Student: What is the target, and where does the binder sit on it?

Tutor: It is a TusA family sulfurtransferase from Mannheimia. The site combines the exposed edge of its first strand, a neighbouring helix and the adjoining loops. All structures and changes in binding here come from computation, with none from experiment.

Student: The target sequence is: MKYSLDLTGYSCPLPLLMAKKAMTDLKKGDYLTILLNKQSSLADFELLAQEQSWIVEIIEQAVENRVNFTK

The starting minibinder, 92 residues long, is: GPSPFYRITITDLDSGATLTATFPVVDDPESEARQLRIAAAVLSVFITRRREKGKSPEELREGAREEFDKIEGLTEEEKERLRKVEDKLAKQ

A model of the two together, with the target as the first chain:
Amino acid sequence: MKYSLDLTGYSCPLPLLMAKKAMTDLKKGDYLTILLNKQSSLADFELLAQEQSWIVEIIEQAVENRVNFTK
Amino acid sequence: GPSPFYRITITDLDSGATLTATFPVVDDPESEARQLRIAAAVLSVFITRRREKGKSPEELREGAREEFDKIEGLTEEEKERLRKVEDKLAKQ
Repeated sequence: MKYSLDLTGYSCPLPLLMAKKAMTDLKKGDYLTILLNKQSSLADFELLAQEQSWIVEIIEQAVENRVNFTK
Repeated sequence: GPSPFYRITITDLDSGATLTATFPVVDDPESEARQLRIAAAVLSVFITRRREKGKSPEELREGAREEFDKIEGLTEEEKERLRKVEDKLAKQ
């Protein structure tokens, strides 16, 4: 299953908590893309991916950032 | 006027199904923690309940209600908002 989670309207800690919950419910082979505003820390999401053994890809863009997780 | 709201949108990219949940922004820590638990439950139901094969819209709605009823300390307004989420899930 592939999911997109739009969290561009928020800042810490809500985006990280929501991402953690979604990743907990996902299964091997699932994909999650998260949309973040520029104020959200990308480093926190890298650490979350390492903690949960997910593959992470960070894509920085002018208006928003993307974090792609593959389980 | 009313407080600003959090708006959280999750999309199943394979089917195009989308669920948007809105929650008030609150400034006391206990109320904020409750809003986060509500948001997490909504996301969890969207992800986990849609995986179940052969579920009718009514079965999805009842499963969502079962999970939301586990959340303690909900106001009547919060319960009413969650009932609307259940209905949206059933229409997917």

How do they fit together?

Tutor: The binder's first strand pairs with the target's, with backbone hydrogen bonds from binder T9, T11 and loop residue L13 to target D6, S4 and K2. Alongside, the binder's first helix lays L36, A39, L43, F46 and I47 across a surface that includes target Y3, L5, L14, M18 and A22. Each variant is compared with its parent, the best design up to that point.

Student: What does R51E do?

Tutor: It comes out ahead in the prediction. On the binder's first helix, R51 forms a salt bridge with target D30 but lies against the positive K27. E51 touches target M1 and K27 and hydrogen bonds to Y3 and the K27 backbone. In this parent, those bonds may outweigh the like charge of D30 nearby. R51E is carried forward.

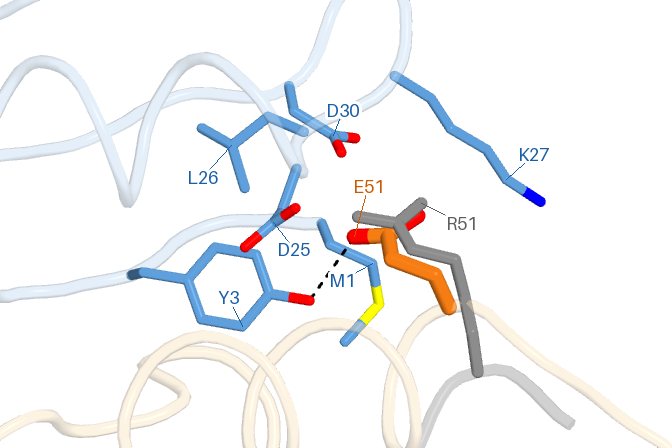
R51E is shown with the old side chain in gray, the new one in orange, and target residues including M1, Y3, K27 and D30 in blue. These views use one predicted model apiece and draw its polar contacts as dashes; the discussion ignores those that don't recur across predictions.

Student: How does I8Y/F46I/E51L fare?

Tutor: It is far inferior by the score. In the parent, strand residue I8 touches target L7, Y10 and M18, while helix residues F46 and E51 both meet target Y3. The variant cannot be placed reliably on the target, so its contacts are unknown and no single mutation can be blamed.

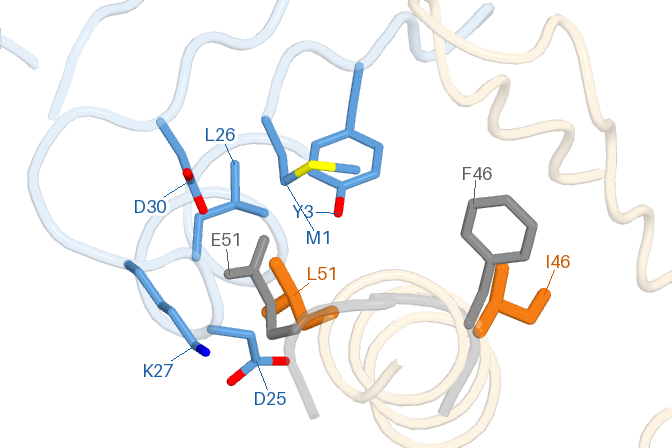
E51L and F46I are shown with target M1, Y3, K27 and D30.

Student: And I10Y/T11N/E51N?

Tutor: This falls far behind in the prediction. On the binder strand, Y10 rests against target L5, and N11 keeps the backbone bond to target S4. N51, however, holds none of the glutamate's contacts. That loss may contribute, though the strand mutations could also be costly.

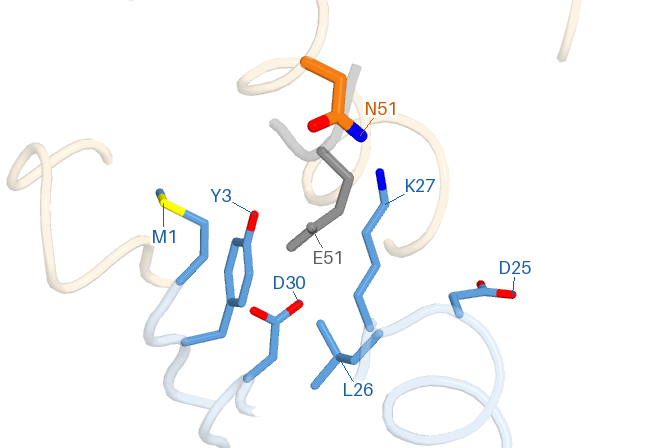
E51N appears beside target M1, Y3, K27 and D30.

Student: What about Y6F/L13A/F46Q?

Tutor: It is predicted to destabilize the complex greatly. The parent's Y6 touches target Y10, its L13 lies along target K2, Y3 and S4, and its F46 meets Y3. Alanine and glutamine would offer less hydrophobic cover around Y3, but without a trustworthy model of the variant complex, that remains a guess.

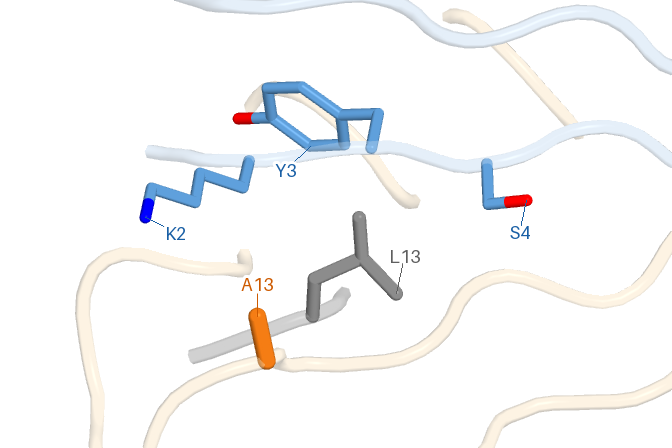
L13A is drawn with target K2, Y3 and S4.

Student: What happens with F46L?

Tutor: The variant comes out far behind in the prediction. F46 rests against target Y3, whereas leucine finds no lasting contact. Binder D12 also loses Y3, and binder D14 its bond to the target K2 backbone. Since leucine is hydrophobic too, the ring's reach and flat shape probably matter here.

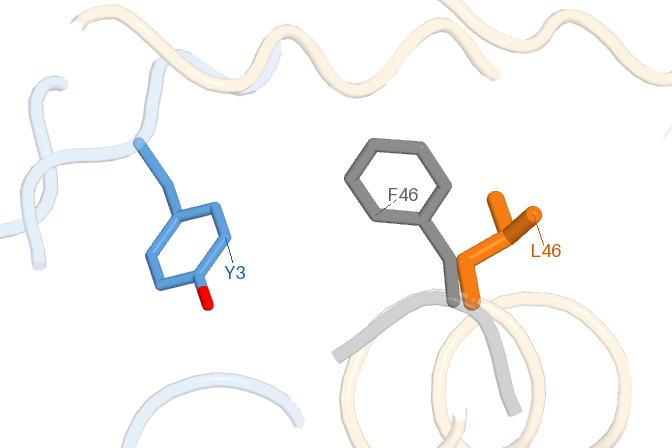
F46L is shown next to target Y3.

Student: How about E51V?

Tutor: By the score, it is inferior to the parent. Valine still touches target M1, but its nonpolar side chain cannot hydrogen bond to Y3 or the K27 backbone. A short, branched side chain seems a poor match for this polar corner.

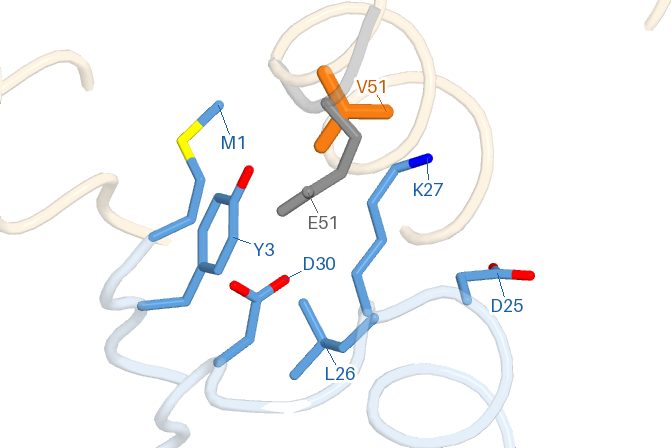
E51V appears with target M1, Y3, K27 and D30.

Student: What does Y6L do?

Tutor: The prediction is about level, so the parent stays. Leucine touches target Y10 from the binder's first strand, as tyrosine does, while neighbouring contacts are both gained and lost. This position appears not to require a ring.

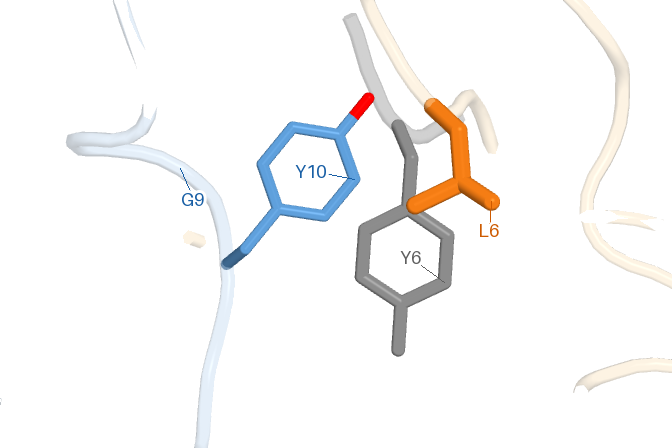
Y6L is drawn beside target G9 and Y10.

Student: And A39L?

Tutor: It is predicted to stabilize the complex. From the binder's first helix, alanine only grazes target M18, while leucine reaches Y10, L14 and M18. Binder I8 shifts its contacts to target L5, and binder L36 picks up target L17. The larger side chain plausibly fills a hydrophobic gap, and A39L joins R51E in the parent.

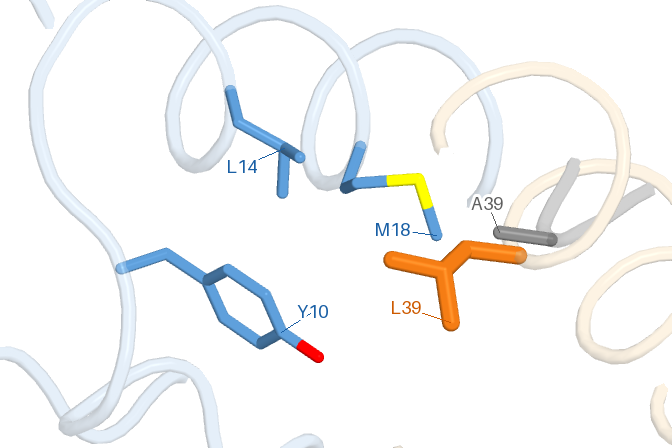
A39L is shown among target Y10, L14 and M18.

Student: Where does I8L/L43I/S44T land?

Tutor: Behind the parent in the prediction. L8 has only a faint hold on target L5, which I8 contacts. On the helix, I43 keeps target L5, M18 and A22 but loses K21, while T44 keeps the hydrogen bond to target D25 and adds one to K21. Lost contacts elsewhere, including binder R50 with target Y3, may offset that bond, but the mutations cannot be separated.

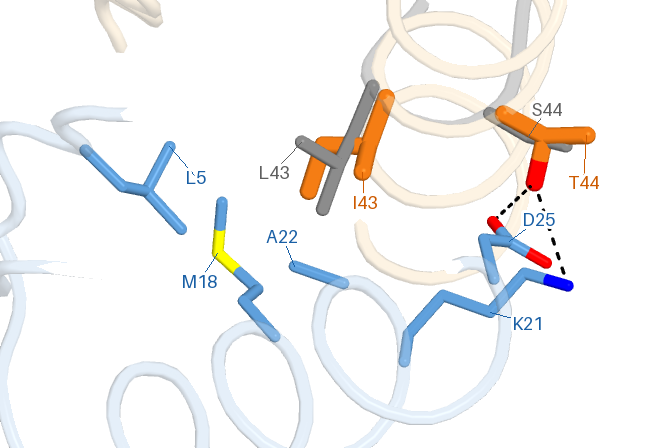
L43I and S44T appear with target L5, M18, K21, A22 and D25.

Student: What about T11S?

Tutor: It ties with the parent by the score and is not kept. Either residue pairs with target S4 through the backbone, which presumably has little need of threonine's methyl group.

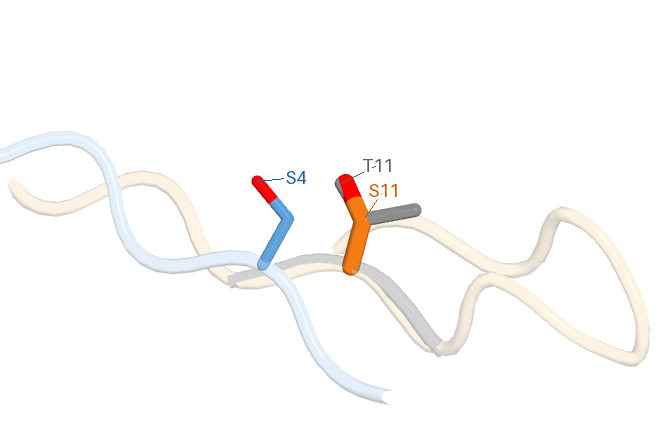
T11S is drawn next to target S4.

Student: And T11S/A40T/L43I?

Tutor: This combination is superior by the score and becomes the parent. S11 preserves the strand pairing. Helix residue A40 only brushes target M18 and K21, whereas T40 sits against both, and I43 keeps target L5, M18 and A22 while giving up K21. Since T11S alone is neutral, closer packing between the helices is a reasonable explanation, though neither helix mutation can take the credit separately.

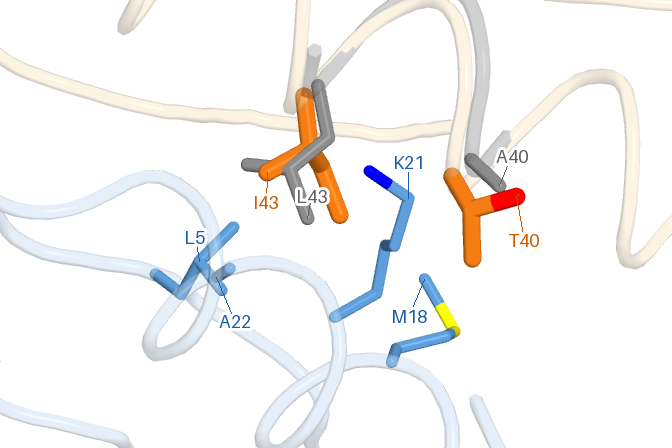
L43I and A40T are shown with target L5, M18, K21 and A22.

Student: What does the reversal E51R do now?

Tutor: It makes little difference to the prediction, and E51 stays. Arginine has no stable target contact, so the bonds to target Y3 and K27 disappear, while binder D12 and T48 gain contacts with target Y3 and D25, respectively. The contacts do not fully explain the tie, and glutamate's earlier advantage seems to depend on the surrounding design.

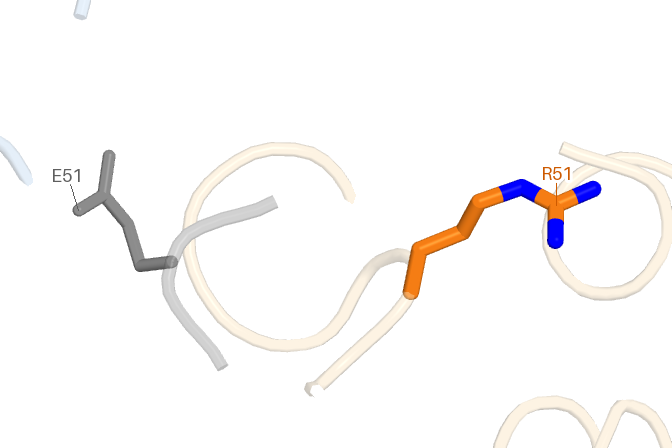
E51R is shown with the old binder laid onto the new pose and no target residue near enough to draw.

Student: How does L39G/T40S/V85A fare?

Tutor: It is predicted to destabilize the complex. G39 loses leucine's packing against target Y10 and M18, and S40 keeps target K21 but loses M18. Position 85, in the binder's third helix, has no regular target contact either way. Uncovering M18 is a plausible cost, although glycine could also loosen the helix and V85A could affect the fold.

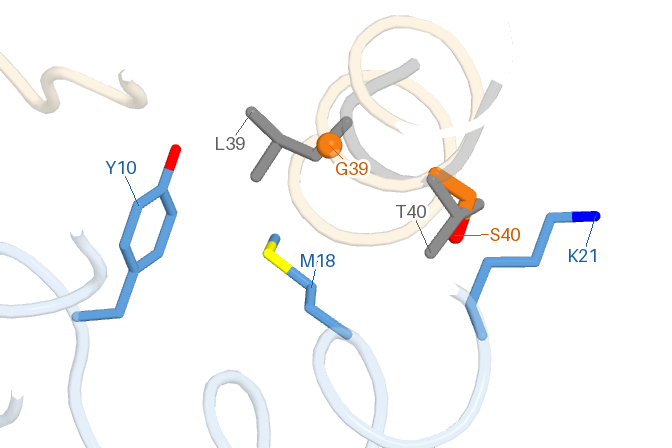
T40S and L39G appear beside target Y10, M18 and K21.

Student: What about S11H?

Tutor: The score hardly moves, and the parent is unchanged. Histidine keeps the backbone bond to target S4 and also leans against that residue. With threonine, serine and histidine all comparable, the backbone seems to do the work here.

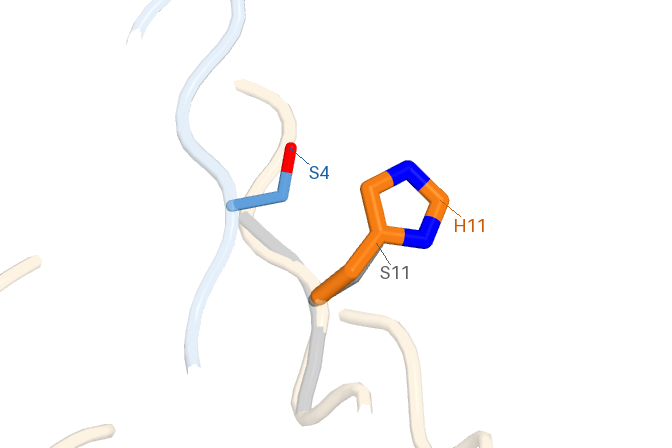
S11H is drawn with target S4.

Student: And I43V?

Tutor: It comes out about even in the prediction, so I43 remains. The shorter valine only skims target L5, M18 and A22, but binder I8 gains M18, and binder Q35 and L39 take over target L14 from L36. The neighbours may compensate for the lost bulk.

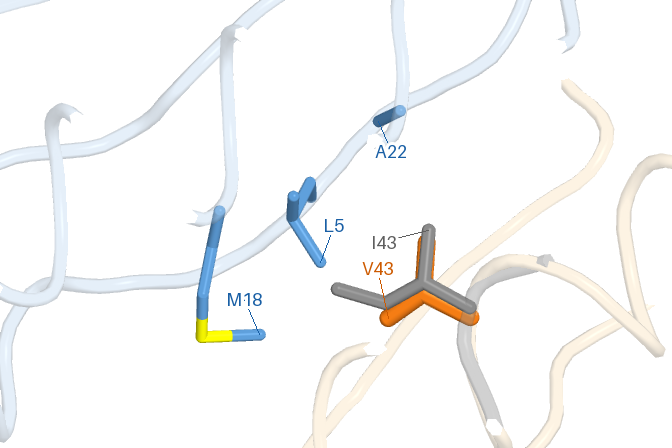
I43V is shown near target L5, M18 and A22.

Student: What happens with I8M?

Tutor: It is inferior by the score. In this parent, strand residue I8 has only glancing contacts, whereas methionine lies against target L5, L7, Y10 and M18. However, binder R7 loses its backbone hydrogen bond to target Y10, and binder D14 its packing with target K2. The longer side chain may disturb how the strand sits.

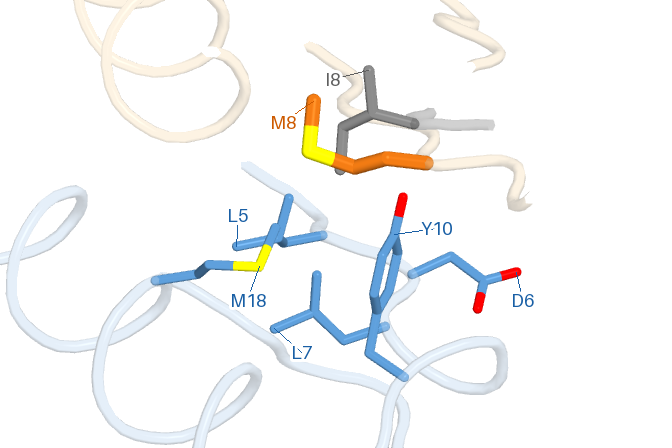
I8M appears among target L5, L7, Y10 and M18.

Student: And I8F?

Tutor: That comes out behind in the prediction as well. The ring makes firmer contact than isoleucine with target L5 and M18, but binder T40 loses M18. Extra bulk here may compete with the helix for the same surface.

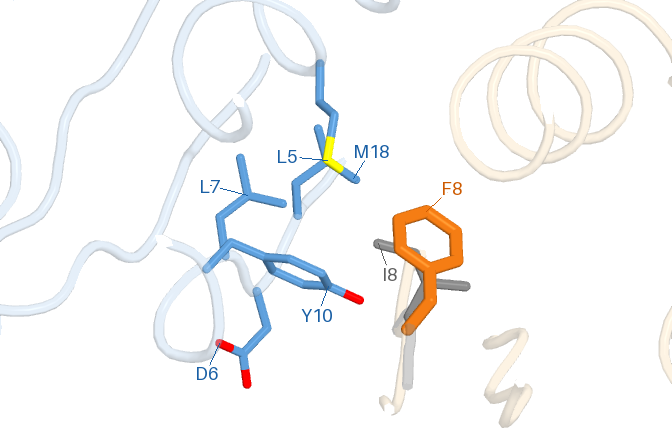
I8F is drawn with target L5, L7, Y10 and M18.

Student: How does L39E/T40I/R50I do?

Tutor: It is predicted to destabilize the complex severely. Along the binder helix, E39 still touches target Y10 and M18, I40 keeps target K21 but loses M18, and I50 meets target Y3 as arginine does. Binder R7 and D14 lose their hydrogen bonds to the target. Placing a charge in a hydrophobic patch is a likely cost, though the other mutations may share the blame.

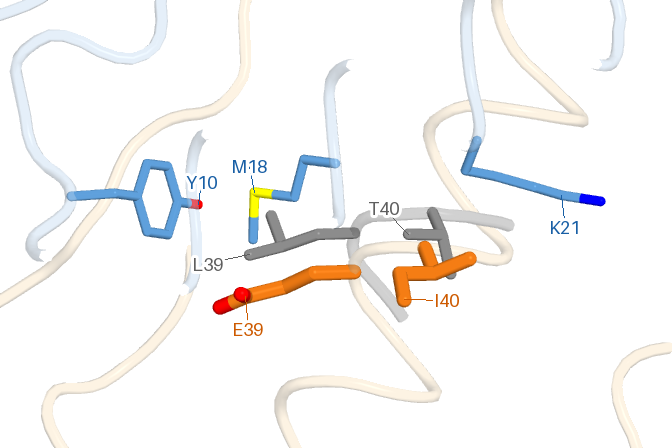
L39E and T40I are shown with target Y10, M18 and K21.

Student: Which design is best overall?

Tutor: The one carrying T11S/A39L/A40T/L43I/R51E. It comes out far ahead of the start in the prediction, and its interface is modelled with confidence.

Its sequence is: GPSPFYRITISDLDSGATLTATFPVVDDPESEARQLRILTAVISVFITRREEKGKSPEELREGAREEFDKIEGLTEEEKERLRKVEDKLAKQ

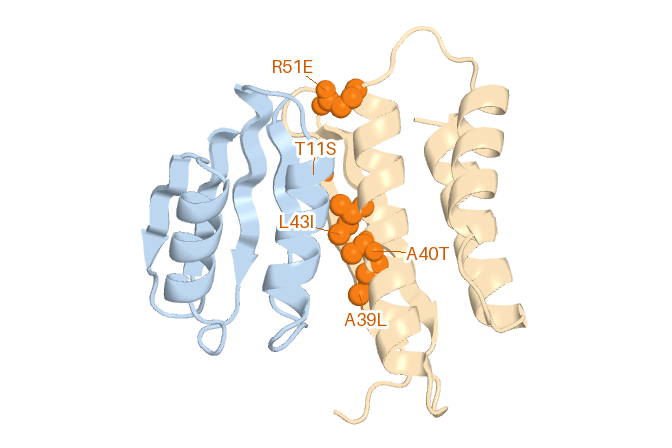
The whole final complex is shown with the target in pale blue, the binder in pale orange, and side chains that differ from the start as orange spheres.

Student: So what does this target want from a binder?

Tutor: The predictions favor a paired strand with a closely packed helix beside it. Binder positions 7, 9, 11 and 13 supply backbone hydrogen bonds, and position 11 accepts several polar side chains. Around target M18, the favored helix has a sizeable hydrophobic residue at 39, as in L39, along with threonine at 40 and a branched aliphatic residue at 43. Around target Y3, it has aromatic F46, accompanied by binder L13, I47 and R50. At the polar edge, binder S44 bonds to target D25, and position 51 favors glutamate over valine, though arginine does about as well in the final design.

The predictions argue against replacing the ring at 46 with leucine, or enlarging I8 to methionine or phenylalanine even though that adds contacts. Less certainly, because the mutations come in groups, they also discourage glycine or a negative charge at 39.